# Mutations in a nanobody designed against phage protein Gp138

The target was the phage protein Gp138 N-terminal domain-containing protein from Pseudomonadota.

Target sequence: MTLRGVEITIAANEARLQGLRDLLLDVGSGTACVRFFADAERPAFGEASALPMLVELPLAKPCGEIVAGRLRLLARDAAGAMILESGIATWGRIVSAAGALVMDVDVSAEGGDGQIQIPDSTQLYAGGYLTLAPTSYIE

Starting nanobody (both chains numbered sequentially): QVQLQESGGGLVQAGGSLRLSCVASGRDYRIIDAVWFRQAPGKERKFVAAILNGRTHYAESVKGRFTISRDNAKNTVHLQMNSLKPEDTAVYYCHSRDFDSGEEYWGKGTQVTVSS

Predicted structure:
Amino acid sequence: MTLRGVEITIAANEARLQGLRDLLLDVGSGTACVRFFADAERPAFGEASALPMLVELPLAKPCGEIVAGRLRLLARDAAGAMILESGIATWGRIVSAAGALVMDVDVSAEGGDGQIQIPDSTQLYAGGYLTLAPTSYIE
Amino acid sequence: QVQLQESGGGLVQAGGSLRLSCVASGRDYRIIDAVWFRQAPGKERKFVAAILNGRTHYAESVKGRFTISRDNAKNTVHLQMNSLKPEDTAVYYCHSRDFDSGEEYWGKGTQVTVSS
């Protein structure tokens, strides 16, 4: 099935992204975060991973900047989050500051096709630290 | 100069309990996020339990048996270990990081031995 595309103004796209950030992701007492998983294929949206979470990365508050029509996600801590389990990160679950599921995304190394990108490699080692590449964005 | 110090390890029979403690020694360091790892001889270090971003996380092998908690007044993190099994035998390490400075702190570890 092919759906007809929607064309929007720059202002409308910015408003959509501001709504996602301000009204969904940042709502709650904590921060939004990205939970990283190693499943070879991402589960159906909302379904649990068959594998342990590799790392939970808190996002800043606000969780990102709207730059060039994209929401660029920012980690809360520049040094990143401690990795709990070793594995190859393939996908992430973004939850709001209130802990509510907002989206599931693909993960790749910087320069790949993932919405969330990791600077050097998607291979993670327990005890190390994970940070976001600056190319981690939602359109 | 900051050192995490684990305590509470020891020898216990299967089915028993131990309570590990982790405290920062030296300077003014407040433990906010903390992780327990364990390492058996000849094996990789493995995640056990964590308090991160106000939430607790557990390895599958310890869920329902282990509880991590933080005592802010005493700047101490605890790991309550119940229903211990021989496979829980390991050196247990506490880890924390100061997000302001980026400094990582590890303890020297405390031995837990569970006899069958």

All structures and effects on binding described here were computed, so they are plausible estimates and not measurements.

Mutant 1. H57N replaced a histidine in the binder's CDR2 that rested against target M53. After this mutation, the binder was predicted to lose affinity relative to the starting design, which was retained. No reliable binding pose emerged. Asparagine is smaller and lacks a ring, so it may have offered the methionine too little surface.

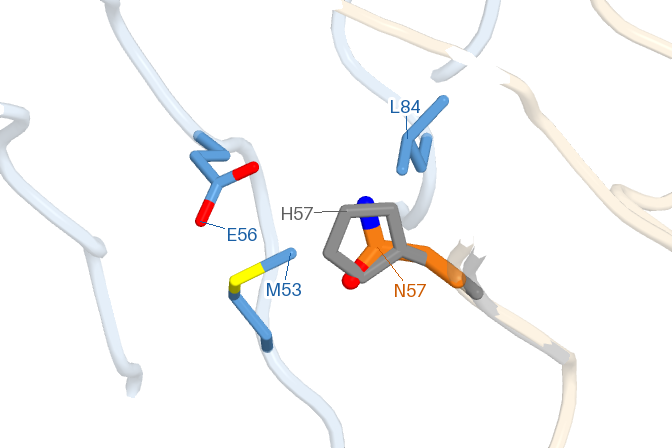
Close-up of H57N near target M53, E56 and L84, with the old side chain in gray, the new one in orange and target residues in blue. Only one of the repeated predictions is pictured each time, with dashes for its possible hydrogen bonds; the text counts only contacts that most of the models share.

Mutant 2. R97F changed a CDR3 arginine that hydrogen-bonded to the backbone of target A79 and G80 and lay against A79 and Y129. Were it adopted, the target was predicted to be held far more weakly, and it was set aside. The complex could not be modelled with confidence. A phenyl ring cannot donate hydrogen bonds, so the links to the target loop were presumably lost.

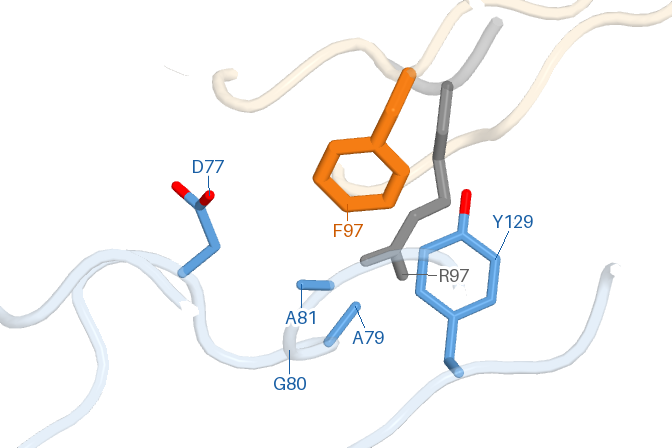
Close-up of R97F with target D77, A79, G80, A81 and Y129.

Mutant 3. R97V put valine in place of the same arginine, with its bonds to the backbone of target A79 and G80. The mutation was expected to lower affinity sharply, and R97 stayed. Again there was no dependable pose. With a large and a small hydrophobic residue faring alike, the likely requirement was a long side chain ending in a hydrogen-bond donor.

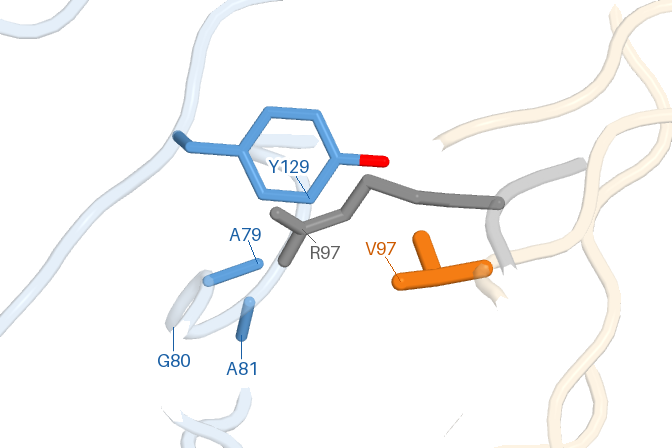
Close-up of R97V with target A79, G80, A81 and Y129.

Mutant 4. L52V shortened a CDR2 leucine that touched target L84. With this change, the binder showed a predicted gain in affinity, and the mutant became the best design so far. The valine lay against target E56 and P58 instead. Its compact, branched side chain may have let CDR2 settle more closely on that strand.

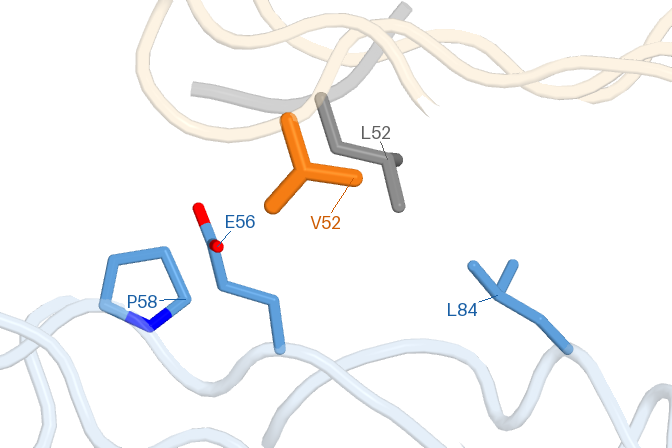
Close-up of L52V with target E56, P58 and L84.

Mutant 5. H57Y was made in the L52V design, where the histidine touched target M53 and hydrogen-bonded to E56. With tyrosine there, the predicted hold on the target was weaker, and the mutation was not kept. Yet the tyrosine hydrogen-bonded to target R35 and E56 and lay against M53 and E56, while binder F99 gained contact with target R76. These contacts did not account for the loss.

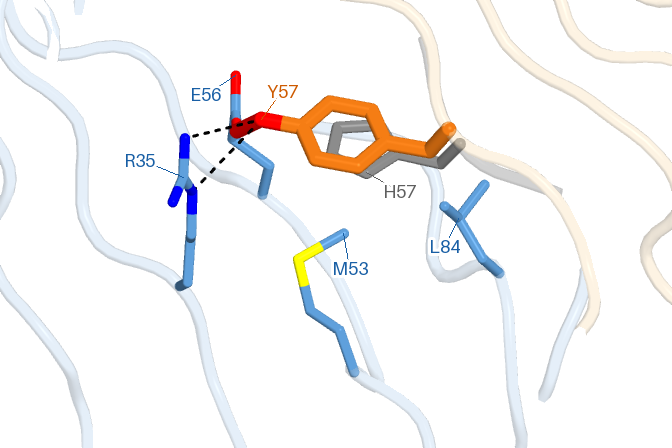
Close-up of H57Y with target R35, M53, E56 and L84.

Mutant 6. E104G removed a CDR3 glutamate side chain that leaned on target Y129. This was expected to raise affinity greatly, and it joined L52V in the best design so far. The glycine only grazed Y129. Binder R97 lost its contacts with target A79 and came near the similarly charged R76, and binder F99 parted from target D77. The contacts alone did not explain the gain, but glycine may have relieved crowding beside Y129 or let CDR3 take a more suitable shape.

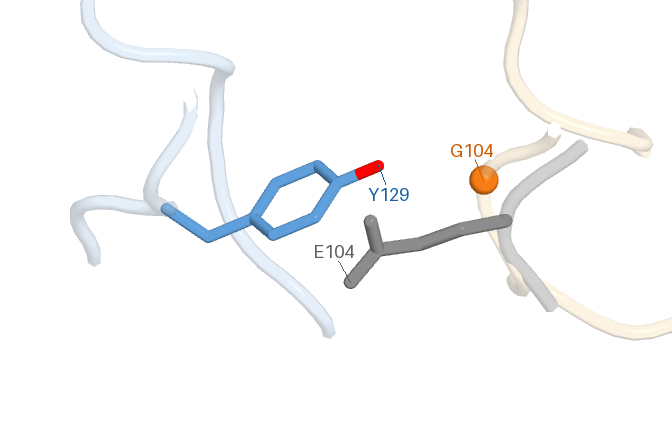
Close-up of E104G with target Y129.

Mutant 7. H57Y was made again, now alongside L52V and E104G, replacing a histidine that still touched target M53 and bonded to E56. After the mutation, the binder was predicted to gain affinity over the best design so far, and the tyrosine was carried forward. It covered target M53 and E56 and kept a hydrogen bond to E56. Binder F37 gained contact with target A126 and binder H95 with Y129, although binder R55 lost a bond to the backbone of target S96. The contrast with mutant 5 suggested that the larger ring helped only once E104G had altered how the binder sat.

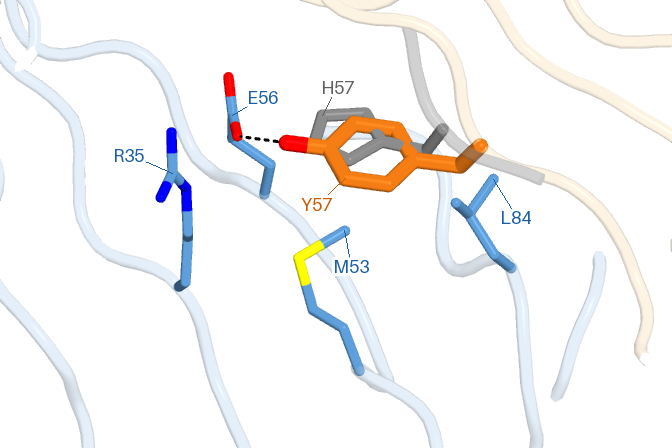
Close-up of H57Y in the E104G background, with target R35, M53, E56 and L84.

Mutant 8. Y57R exchanged that tyrosine, which lay on target M53 and E56 and bonded to the latter, for arginine. Were it adopted, the target was expected to be bound less tightly, so Y57 remained. The arginine still touched M53 and formed a salt bridge with E56, but it also stood close to target R35. Repulsion from R35 and the loss of the ring probably outweighed the new ion pair.

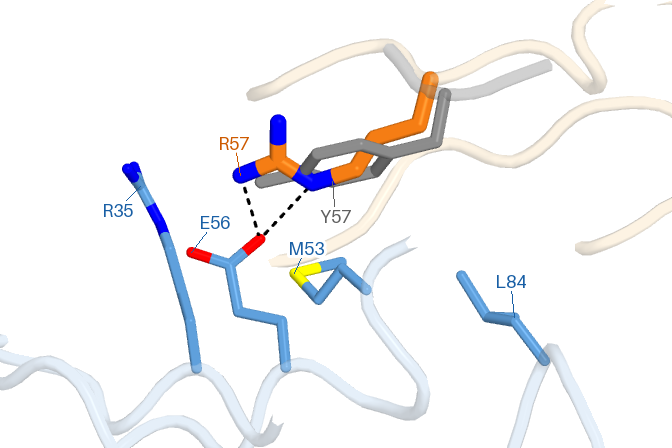
Close-up of Y57R with target R35, M53, E56 and L84.

Mutant 9. R55H/R97K changed two binder arginines. R55, in CDR2, pressed against the similarly charged target R35. R97 by now formed a salt bridge with target D77 and a hydrogen bond to the G80 backbone, and sat near R76. The pair was expected to raise affinity, and both entered the best design so far. H55 hydrogen-bonded to target R35 and E56, and K97 preserved the links to D77 and G80, still close to R76. Binder N53 lost a bond to target T31. Relief of the repulsion at R35 was a plausible cause, but neither mutation was tested alone, so neither could be credited.

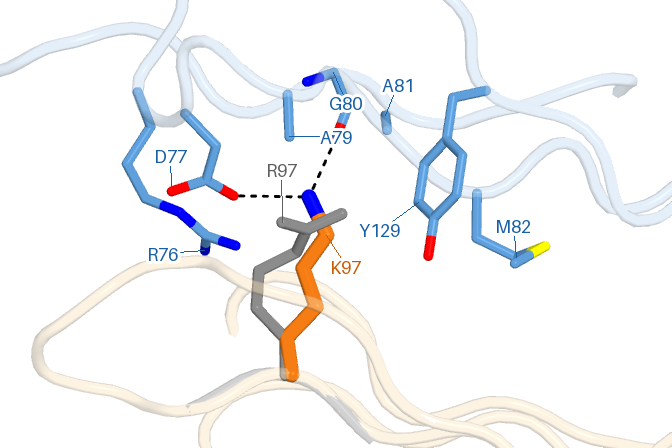
Close-up of R97K with target R76, D77, A79, G80, A81, M82 and Y129.

Mutant 10. K97E reversed the charge of the lysine that paired with target D77 and bonded to the G80 backbone, next to R76. The binder then showed a predicted loss in affinity, and the lysine was retained. The glutamate formed a salt bridge with R76, but it faced the negative D77 and lacked the bond to G80. Binder N53 also traded its bond to target E56 for one to T31. As mutants 2 and 3 had suggested, this site seemed to prefer a positively charged donor.

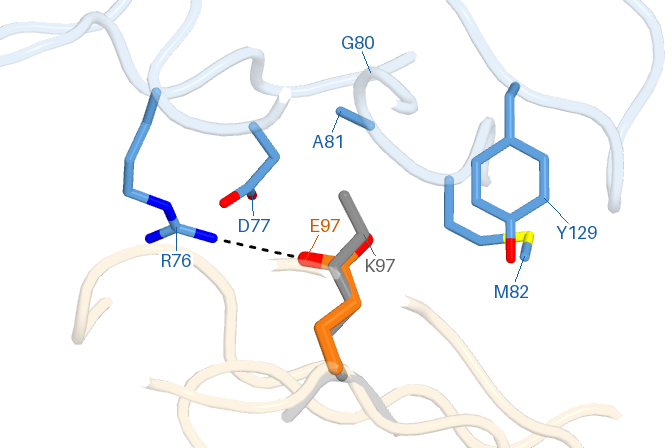
Close-up of K97E with target R76, D77, G80, A81, M82 and Y129.

Mutant 11. I32G/Y57A trimmed two binder side chains. I32, in CDR1, rested on target R76, while Y57 at this stage bonded to target R35 and E56 and touched M53, E56 and L84. With both adopted, the target was predicted to be held much more weakly, and neither was kept. G32 made no lasting contact, and A57 scarcely reached M53. Binder H55 lost its bond to target R35, and binder N53 shifted from target E56 to T31 and C33. Lost packing and hydrogen bonds probably caused the decline, though the share of each mutation was unknown.

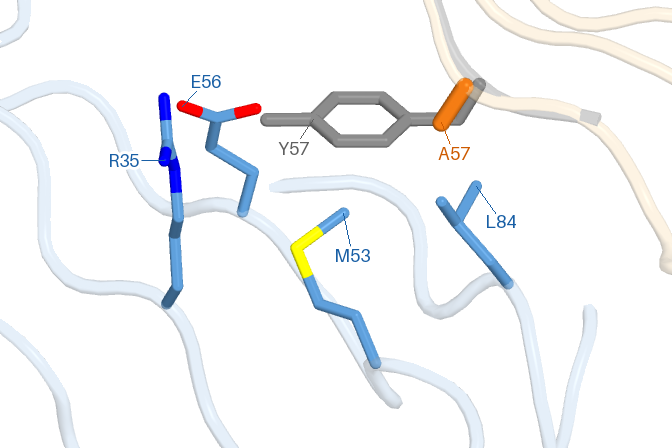
Close-up of Y57A with target R35, M53, E56 and L84.

Mutant 12. G104N restored a side chain where the binder's glycine only brushed target Y129. It was expected to lower affinity, and the glycine stayed. The asparagine lay against Y129, and binder H95 lost its packing on that ring. Binder K97 moved away from target R76 and against D77. Since both glutamate and neutral asparagine fared worse than glycine, bulk or backbone freedom probably mattered here, and charge alone could not be the explanation.

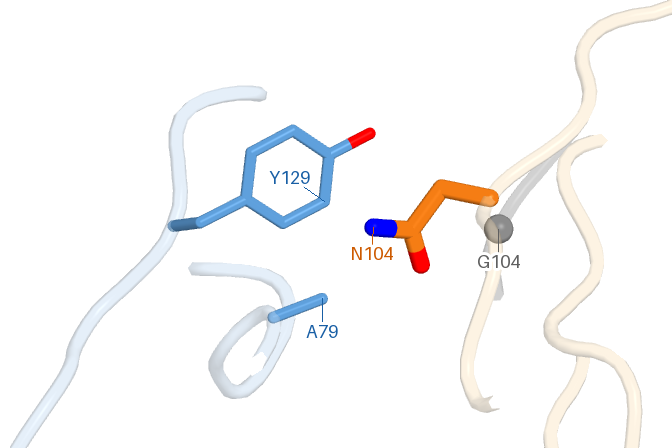
Close-up of G104N with target A79 and Y129.

Mutant 13. V52G stripped away the valine side chain that lay on target E56 and P58. After this mutation, the binder was predicted to suffer a large loss in affinity, so V52 was kept. No credible pose was found. Glycine probably left a gap and loosened CDR2. Read with mutant 4, this pointed to a best size between glycine and leucine.

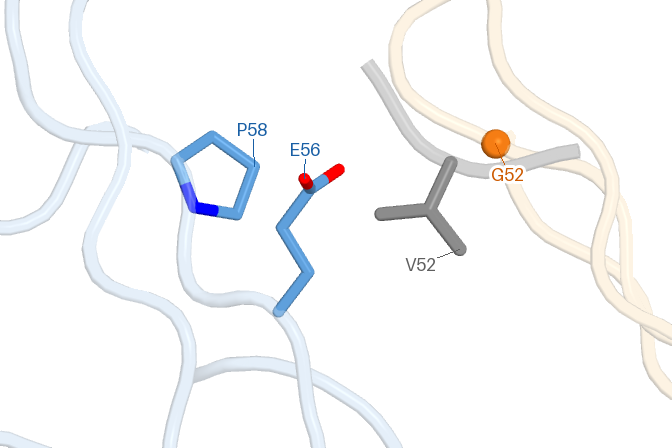
Close-up of V52G with target E56 and P58.

Mutant 14. N53Y enlarged a CDR2 asparagine that hydrogen-bonded to target E56 and the T31 backbone and touched P58. Were it adopted, the expected hold on the target would be far weaker, and it was dropped. The binder's placement became uncertain. The ring was probably too bulky for the site and unable to reproduce the amide's hydrogen bonds.

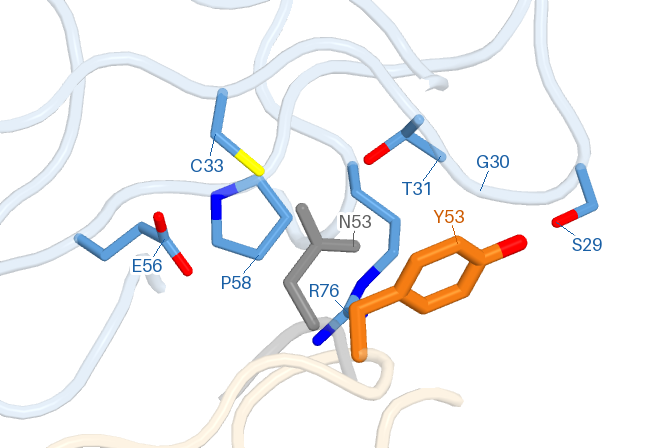
Close-up of N53Y with target S29, G30, T31, C33, E56, P58 and R76.

Mutant 15. H55Y replaced the binder histidine that bonded to target R35 and E56. It was expected to leave affinity about the same, and H55 was retained. The tyrosine made only glancing contact with target R35, E56, V95 and G99. The histidine's bonds therefore seemed to contribute little, and avoiding a positive charge beside R35 may have mattered more.

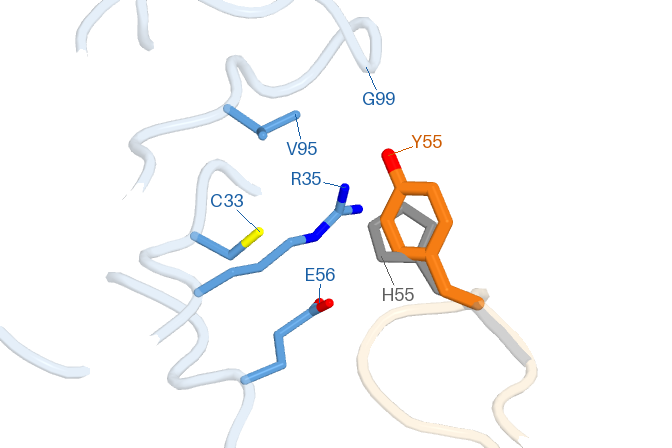
Close-up of H55Y with target C33, R35, E56, V95 and G99.

Mutant 16. D33G removed a CDR1 aspartate that formed a salt bridge with target R76 while lying near D77. Without it, the binder showed a steep predicted loss in affinity, and D33 stayed. No trustworthy pose remained. The salt bridge was probably an anchor, although glycine may also have made CDR1 too flexible.

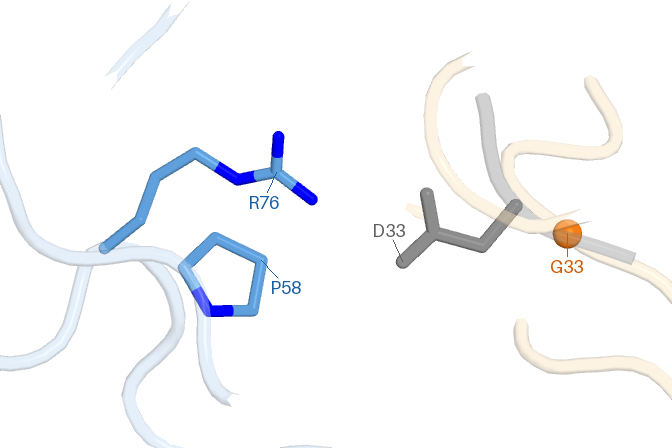
Close-up of D33G with target P58 and R76.

The best design overall was mutant 9, carrying L52V/R55H/H57Y/R97K/E104G. Its interface was modelled with confidence, and it was predicted to bind far more tightly than the starting nanobody.

Final sequence: QVQLQESGGGLVQAGGSLRLSCVASGRDYRIIDAVWFRQAPGKERKFVAAIVNGHTYYAESVKGRFTISRDNAKNTVHLQMNSLKPEDTAVYYCHSKDFDSGEGYWGKGTQVTVSS

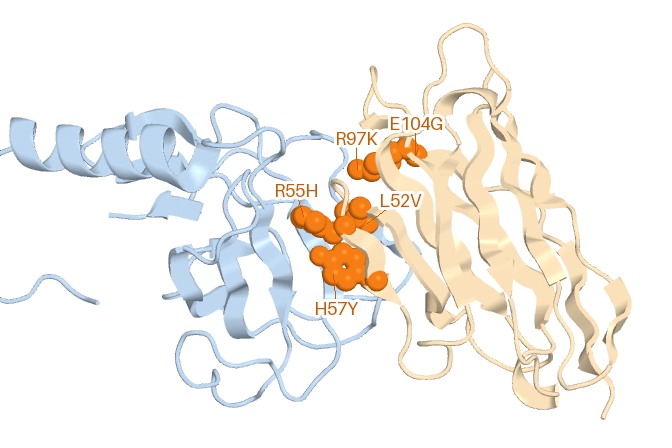
The whole final complex, with the target in pale blue, the binder in pale orange and the side chains that differ from the start as orange spheres.

The predictions favored a binder that met both charges of the target's R76 and D77 loop: an aspartate at binder position 33 for R76, and lysine or arginine at 97 for D77 and the G80 backbone. Around target E56 and P58, they favored a compact valine at 52 and a small polar asparagine at 53. Tyrosine suited 57, against target M53, but only with glycine at 104, beside target Y129. Position 55 accepted histidine or tyrosine. Binder V35, F37, F47, A50, H95 and W106 covered the largely hydrophobic patch around target M82 and L84, though none was varied. The predictions disfavored hydrophobic or acidic residues at 97, arginine at 57 next to target R35, a bulky ring at 53, glutamate or asparagine at 104, and glycine at 33 or 52.